# Fitting a nanobody to an acidic patch on a thioredoxin family protein

Carboxylates are well solvated, and a binder that covers them has to replace the water it displaces. That is the problem posed by this site on a bacterial thioredoxin family protein, where an acidic loop runs beside a helix bearing both acids and leucines. The structures and binding outcomes that follow are all computed, with nothing measured in the lab.

The target: MKFVELKSQEMLEELKKEGKYLLYFKTSTCNVCDVMQEKIKEKFEDIDLSMGLVQIETMPALRGQYLVFSGPTLLVFDGEKEIHRESRFIELDRLERVLDLWLS

The starting nanobody: QVQLVESGGGLVQAGGSLRLSCAASGSPIIMAVNGWYRQAPGKQRELVATIRNASDIEYADSVKGRFTISRDNAKNTVYLQMNSLKPEDTAVYYCRHSRKEFGRREDYWGQGTQVTVSS

Folding the sequences together gives this model.
Amino acid sequence: MKFVELKSQEMLEELKKEGKYLLYFKTSTCNVCDVMQEKIKEKFEDIDLSMGLVQIETMPALRGQYLVFSGPTLLVFDGEKEIHRESRFIELDRLERVLDLWLS
Amino acid sequence: QVQLVESGGGLVQAGGSLRLSCAASGSPIIMAVNGWYRQAPGKQRELVATIRNASDIEYADSVKGRFTISRDNAKNTVYLQMNSLKPEDTAVYYCRHSRKEFGRREDYWGQGTQVTVSS
């Protein structure tokens, strides 16, 4: 999985052009977010999808735009459609099953 | 069940071209490292090419510049374009689909397709 740190709206629009992608919302002081990010990297190392990393302090408008209430929050997109969401207690085995079914 | 079906092998004269296909079912190719391996009679199976993602492709030195690995995610199919074929390329070609599933590395192999290059 390719991680892309999103620093601007333009970078988000470029990510959206991939059609299928993930977003991962975190705060700058969230150690749990960083540990989960590493677990995602390790578990999904072989997958050919991009995950946009959103530090909420850097792009606060996206919090409201995507209705993100806690860090970490992981979203899965198929074009404009949000097909999956997990917050706080991200369940990686569930995410794997979602990706398998969706990409089948 | 994950199944891999190779096709496109055959007999070809030296200098010719072949395109191998590996149609996968039961697992999306974008969730895995996909590759081609080959085995000549009496030899060990060897790596030919792998594709980890769109920007991470590896080739064996013996095929660089002649072979091209690619994939079509919509057809769930991996390809090997083989150009400038040599008698040394004669082997059974296997596709490999390798992914982590529930914390374990799982490897899936096709049945193989014969490639024979005559002089």

Numbering is sequential along each chain, with no antibody scheme applied. At the outset, the binder's CDR1 lies against the target's I47, D48, L99 and L103, while CDR3 arginines pair with the target's E45, D46, E96 and D100. Each variant is built on the best design so far, called the reference, and compared with it.

## CDR1 and CDR3 along the acidic loop

With V33R/E101K, the predicted association with the target seems to improve. In CDR1, valine only rested against the target's D46, whereas arginine forms a salt bridge with it. CDR3 position 101 grazes the target's E96 before and after, and the binder's K100 trades a backbone hydrogen bond to target D46 for a salt bridge with target E45. Added positive charge plausibly suits this surface, though neither change can be credited alone. Both enter the reference.

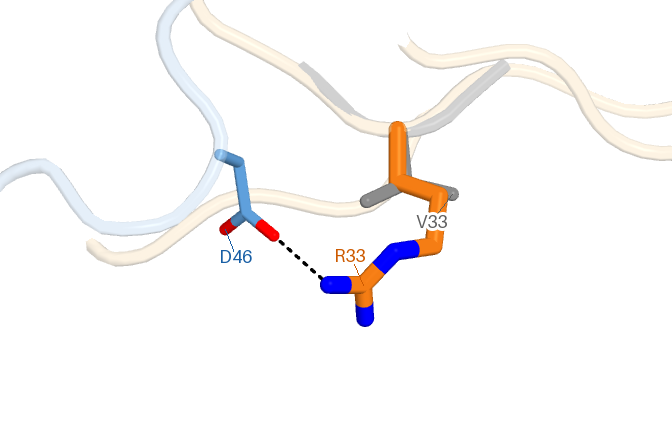
V33R beside the target's D46, with the old side chain gray, the new one orange and target residues blue. In every panel, a dashed line is a polar contact in that particular model; the discussion ignores those that don't recur across predictions.

Benchmarked against the reference, I30A ranks about equally for predicted binding. This CDR1 residue gives up its packing on the target's D48, L49 and L103 but retains its backbone-to-backbone hydrogen bond with D48. The main chain may therefore matter more here than the side chain. The reference keeps isoleucine.

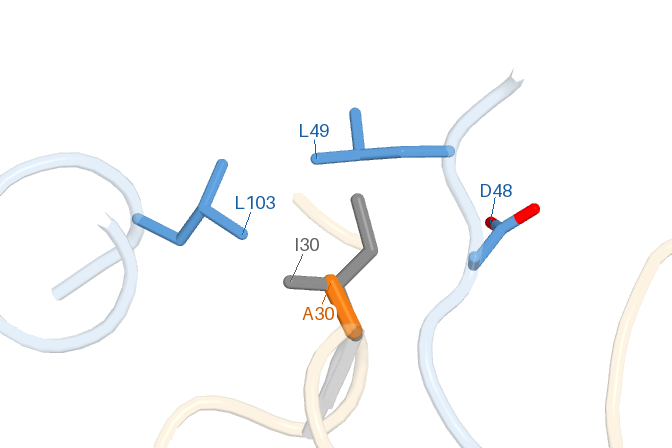
I30A with the target's D48, L49 and L103.

The R105G variant is expected to lose a great deal of affinity. In CDR3, arginine forms salt bridges with the target's E45 and D46, and with glycine the complex has no reliable predicted arrangement. That suggests the charge pairing anchors the binder, although glycine could also loosen CDR3. R105 stays.

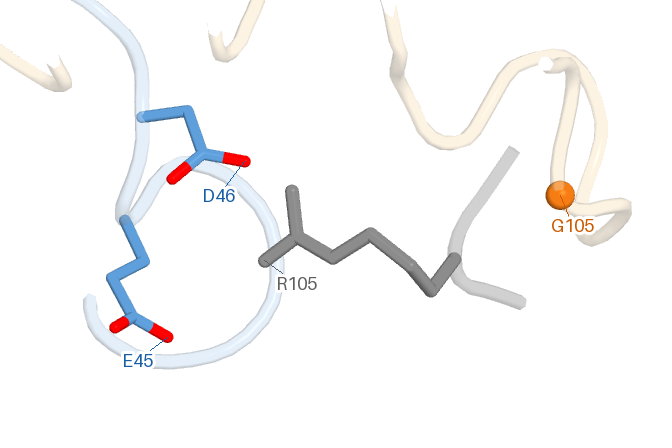
R105G with the target's E45 and D46.

If the binder takes on M31F/K101R, its modelled engagement will likely be impaired. In CDR1, methionine lies against the target's I47, L99, D100 and L103. Phenylalanine reaches F44 and E96 but leaves L103, as does the binder's P28. Arginine at 101 makes no lasting contact. The ring may displace CDR1, but this pair cannot separate the causes, and neither change is kept.

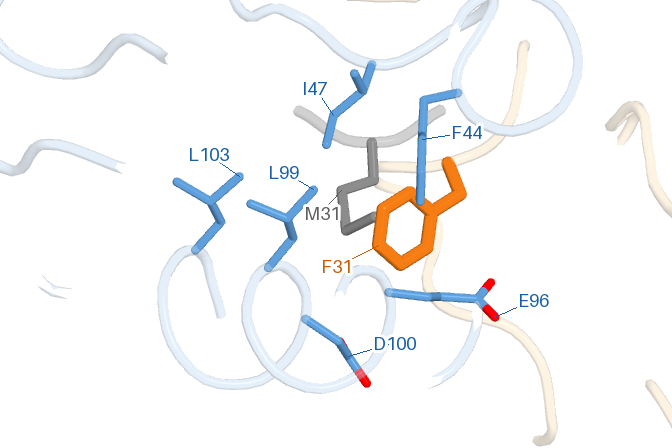
M31F among the target's F44, I47, E96, L99, D100 and L103.

Our calculations indicate that S98K disfavors complex formation. Serine and lysine alike only skim the target's D46 from CDR3. The binder's F102 gains packing on the target's E96 and R97, but its R105 loses the salt bridges to target E45 and D46. The extra cation apparently disturbs existing pairs without making its own, so serine remains.

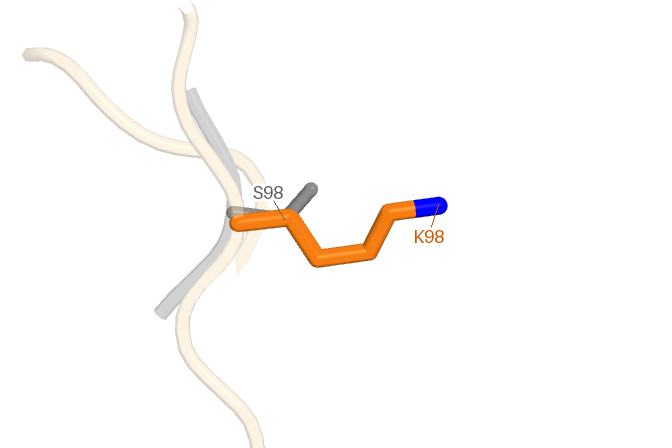
S98K, with no target residue close enough to be drawn.

## CDR1 between the loop and the helix

With A32G, the computed association seems to improve. Neither residue does more than brush the target's D46, and the binder's neighboring M31 stops packing on target D100. These contacts do not explain the gain, though glycine may let CDR1 adopt a more comfortable backbone shape. G32 joins the reference.

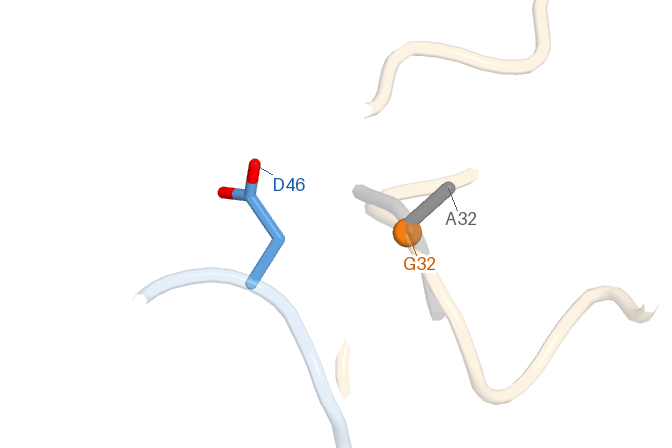
A32G near the target's D46.

Set against the reference, I30W ranks far lower for predicted binding. Tryptophan keeps the backbone bond to the target's D48 and the packing on L49 and L103, and spreads onto I47, L99 and W102. Elsewhere, the binder's R52 gains a hydrogen bond to the target's E45 backbone, while its K100 loses one to the E42 backbone. The large ring may shift the whole binder, and it is not adopted.

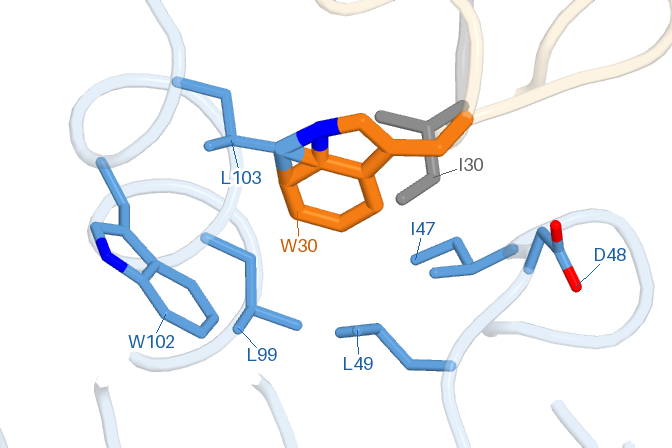
I30W with the target's I47, D48, L49, L99, W102 and L103.

The I30H variant is predicted to lose affinity sharply. Histidine preserves the backbone bond to the target's D48 and adds a hydrogen bond to the L103 backbone, but leaves L49. The binder's R99 also loses its salt bridge with target E96. Since alanine is tolerated and both rings fare badly, this position seems to need an aliphatic side chain of modest size. I30 stays.

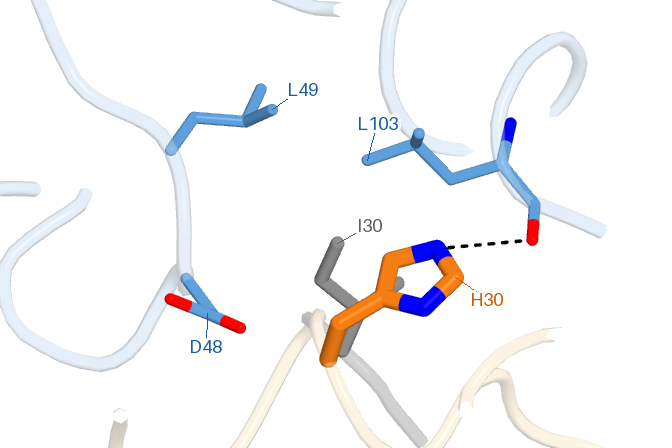
I30H with the target's D48, L49 and L103.

## CDR3 at the helix, and its CDR1 neighbors

If the binder takes on F102Y, its modelled engagement will likely be preserved. Both residues hydrogen-bond to the target's E96 through their own backbone, and tyrosine also leans on that glutamate. The extra contact seems to add little, and the reference is unchanged.

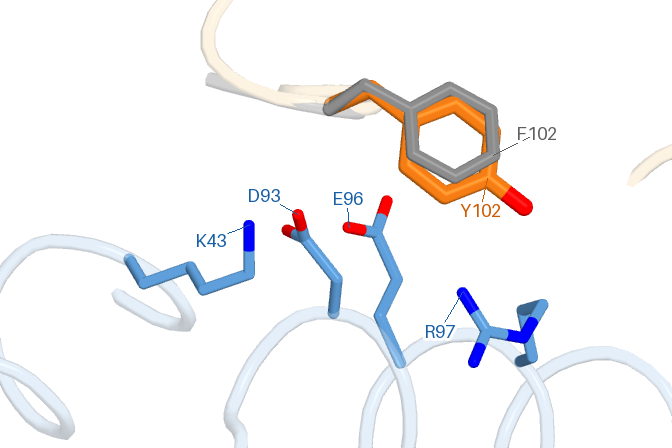
F102Y with the target's K43, D93, E96 and R97.

The calculations indicate that G32P strongly disfavors complex formation. Glycine hardly meets the target's D46, yet with proline no dependable binding geometry emerges. Proline restricts the backbone and removes its amide hydrogen, which fits the idea that CDR1 needs freedom here. Glycine is retained.

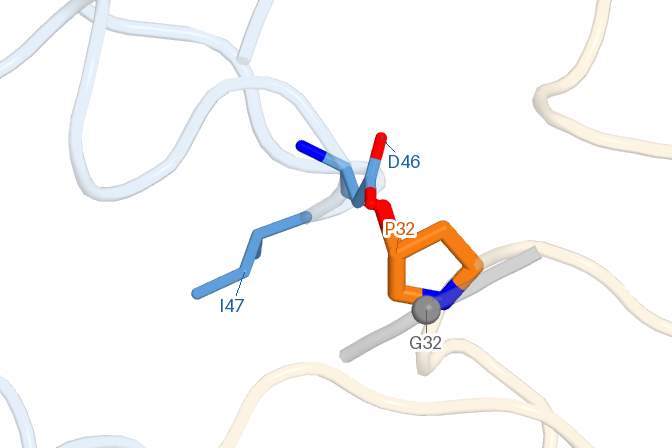
G32P near the target's D46 and I47.

With F102G, the predicted association seems to improve. The backbone hydrogen bond to the target's E96 survives without any side chain, and no new contact accounts for the gain. Perhaps an aromatic ring has little to offer these charged surroundings, while glycine eases the CDR3 turn. G102 is carried forward.

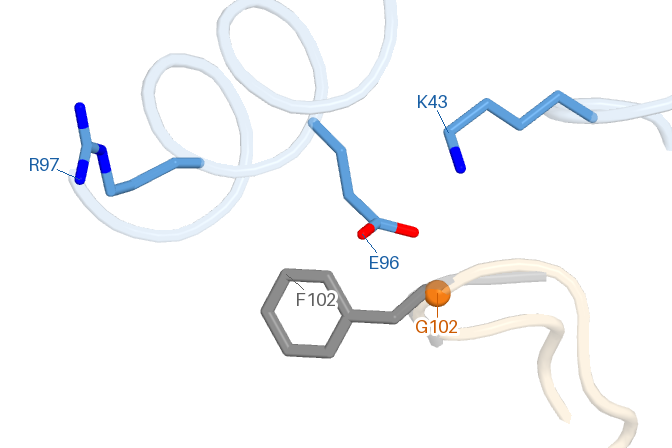
F102G with the target's K43, E96 and R97.

Compared with the reference, R99K ranks far lower for computed binding. This CDR3 arginine bridges the target's E96 and D100, whereas lysine holds only D100. The binder's I30 and framework R71 also stop packing on target D48. The charge is the same, so the reach and breadth of the guanidinium group probably matter. R99 remains.

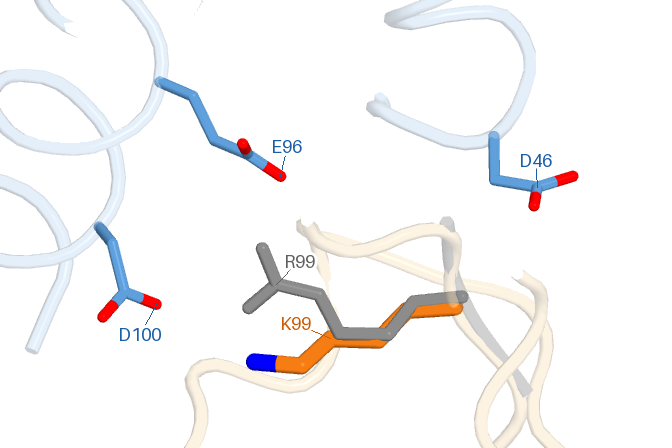
R99K with the target's D46, E96 and D100.

The M31F variant, this time a single change, is expected to lose much affinity. Phenylalanine keeps methionine's contacts with the target's I47, L99 and L103 and adds D100, but the binder's I30 no longer packs on target D48. A flexible chain seems to fit this hydrophobic spot better than a rigid ring, which may also explain the earlier M31F/K101R result. Methionine stays.

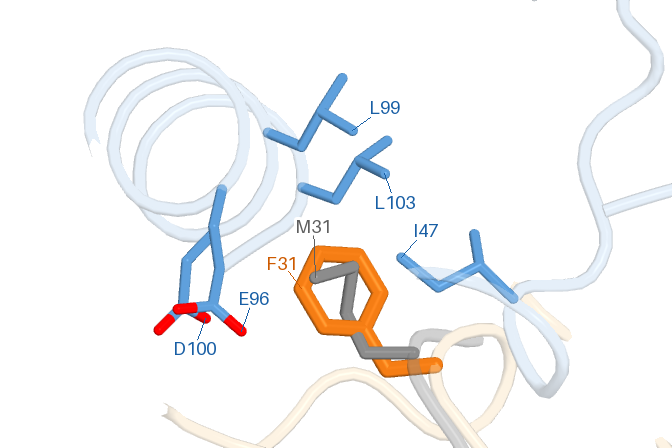
M31F with the target's I47, E96, L99, D100 and L103.

## CDR2 and CDR3 around the acidic loop

If the binder takes on N53S, its modelled engagement will likely be enhanced. In CDR2, serine sits against the target's D48 just as asparagine does, and over in CDR3 the binder's K100 gains packing on target K43. A smaller polar residue may let the binder settle closer, though the local contacts do not show why. S53 becomes part of the reference.

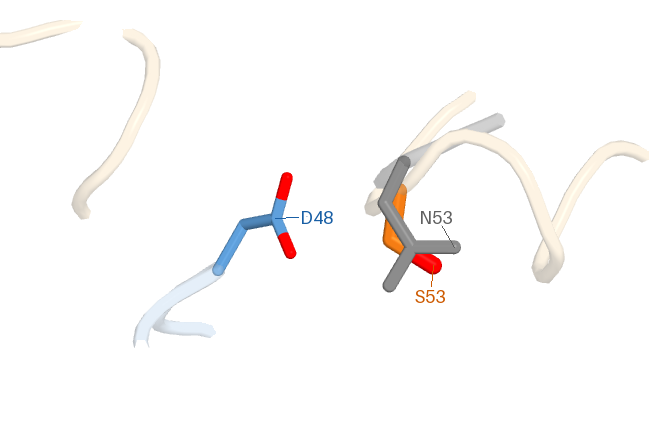
N53S beside the target's D48.

Our calculations indicate that S53T/R99Y heavily disfavors complex formation. In the reference, S53 rests on the target's D48 and R99 pairs with its E96 and D100, but this variant finds no trustworthy placement. Losing the arginine is a plausible cause given R99K, although threonine's extra methyl could contribute. Both changes are dropped.

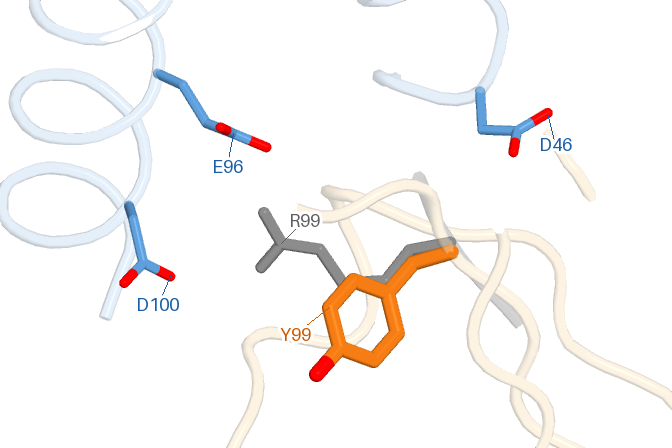
R99Y with the target's D46, E96 and D100.

With K100Y, the predicted association seems to deteriorate. This CDR3 lysine hydrogen-bonds to the target's E42 backbone, packs on K43 and forms a salt bridge with E45. Tyrosine keeps only the packing. The binder's R33 regains a salt bridge with target D46, while its P28 leaves target D100. A neutral ring apparently cannot replace the ammonium group, so lysine stays.

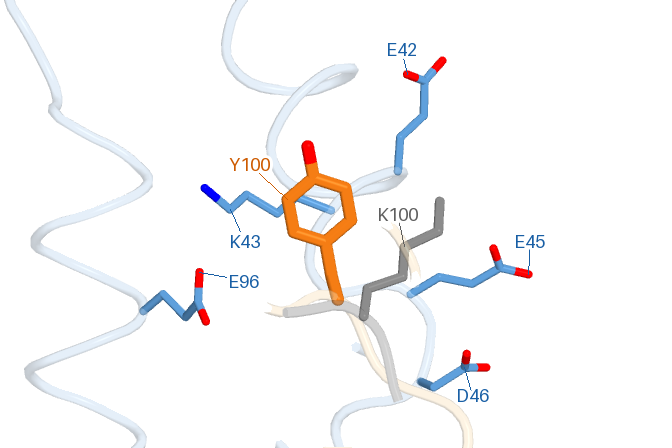
K100Y with the target's E42, K43, E45, D46 and E96.

## The assembled complex

The best design overall is the reference reached with N53S. It carries A32G/V33R/N53S/E101K/F102G, has a confidently modelled interface and ranks far above the start for predicted binding.

Its sequence: QVQLVESGGGLVQAGGSLRLSCAASGSPIIMGRNGWYRQAPGKQRELVATIRSASDIEYADSVKGRFTISRDNAKNTVYLQMNSLKPEDTAVYYCRHSRKKGGRREDYWGQGTQVTVSS

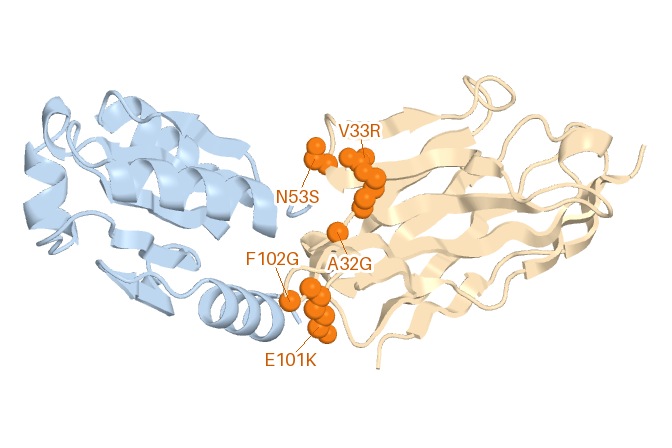
The final complex, with the target pale blue, the binder pale orange and side chains that differ from the start as orange spheres.

## What this target wants

The predictions favor cations placed precisely against the target's acids. The binder's R99 spans target E96 and D100, its R105 pairs with target E45 and D46, and its K100 engages target E42, K43 and E45. Binder R71 pairs with target D48, and R52 bonds to the target's I47 backbone, though neither is varied here. The binder's R33 and K101 help as a pair, yet neither holds a steady contact in the final model.

In CDR1, the predictions favor flexible methionine at 31 against the target's I47, L99 and L103, and isoleucine or alanine at 30, whose backbone bonds to target D48. Small residues do best at three other binder positions: glycine at 32 and 102, and serine at 53.

They argue against aromatic rings at binder positions 30, 31 and 100, proline at 32, lysine at 98, and giving up arginine at 99 or 105. Neither more contact nor more positive charge is enough by itself, and what appears to count is keeping the salt bridges and backbone hydrogen bonds aligned.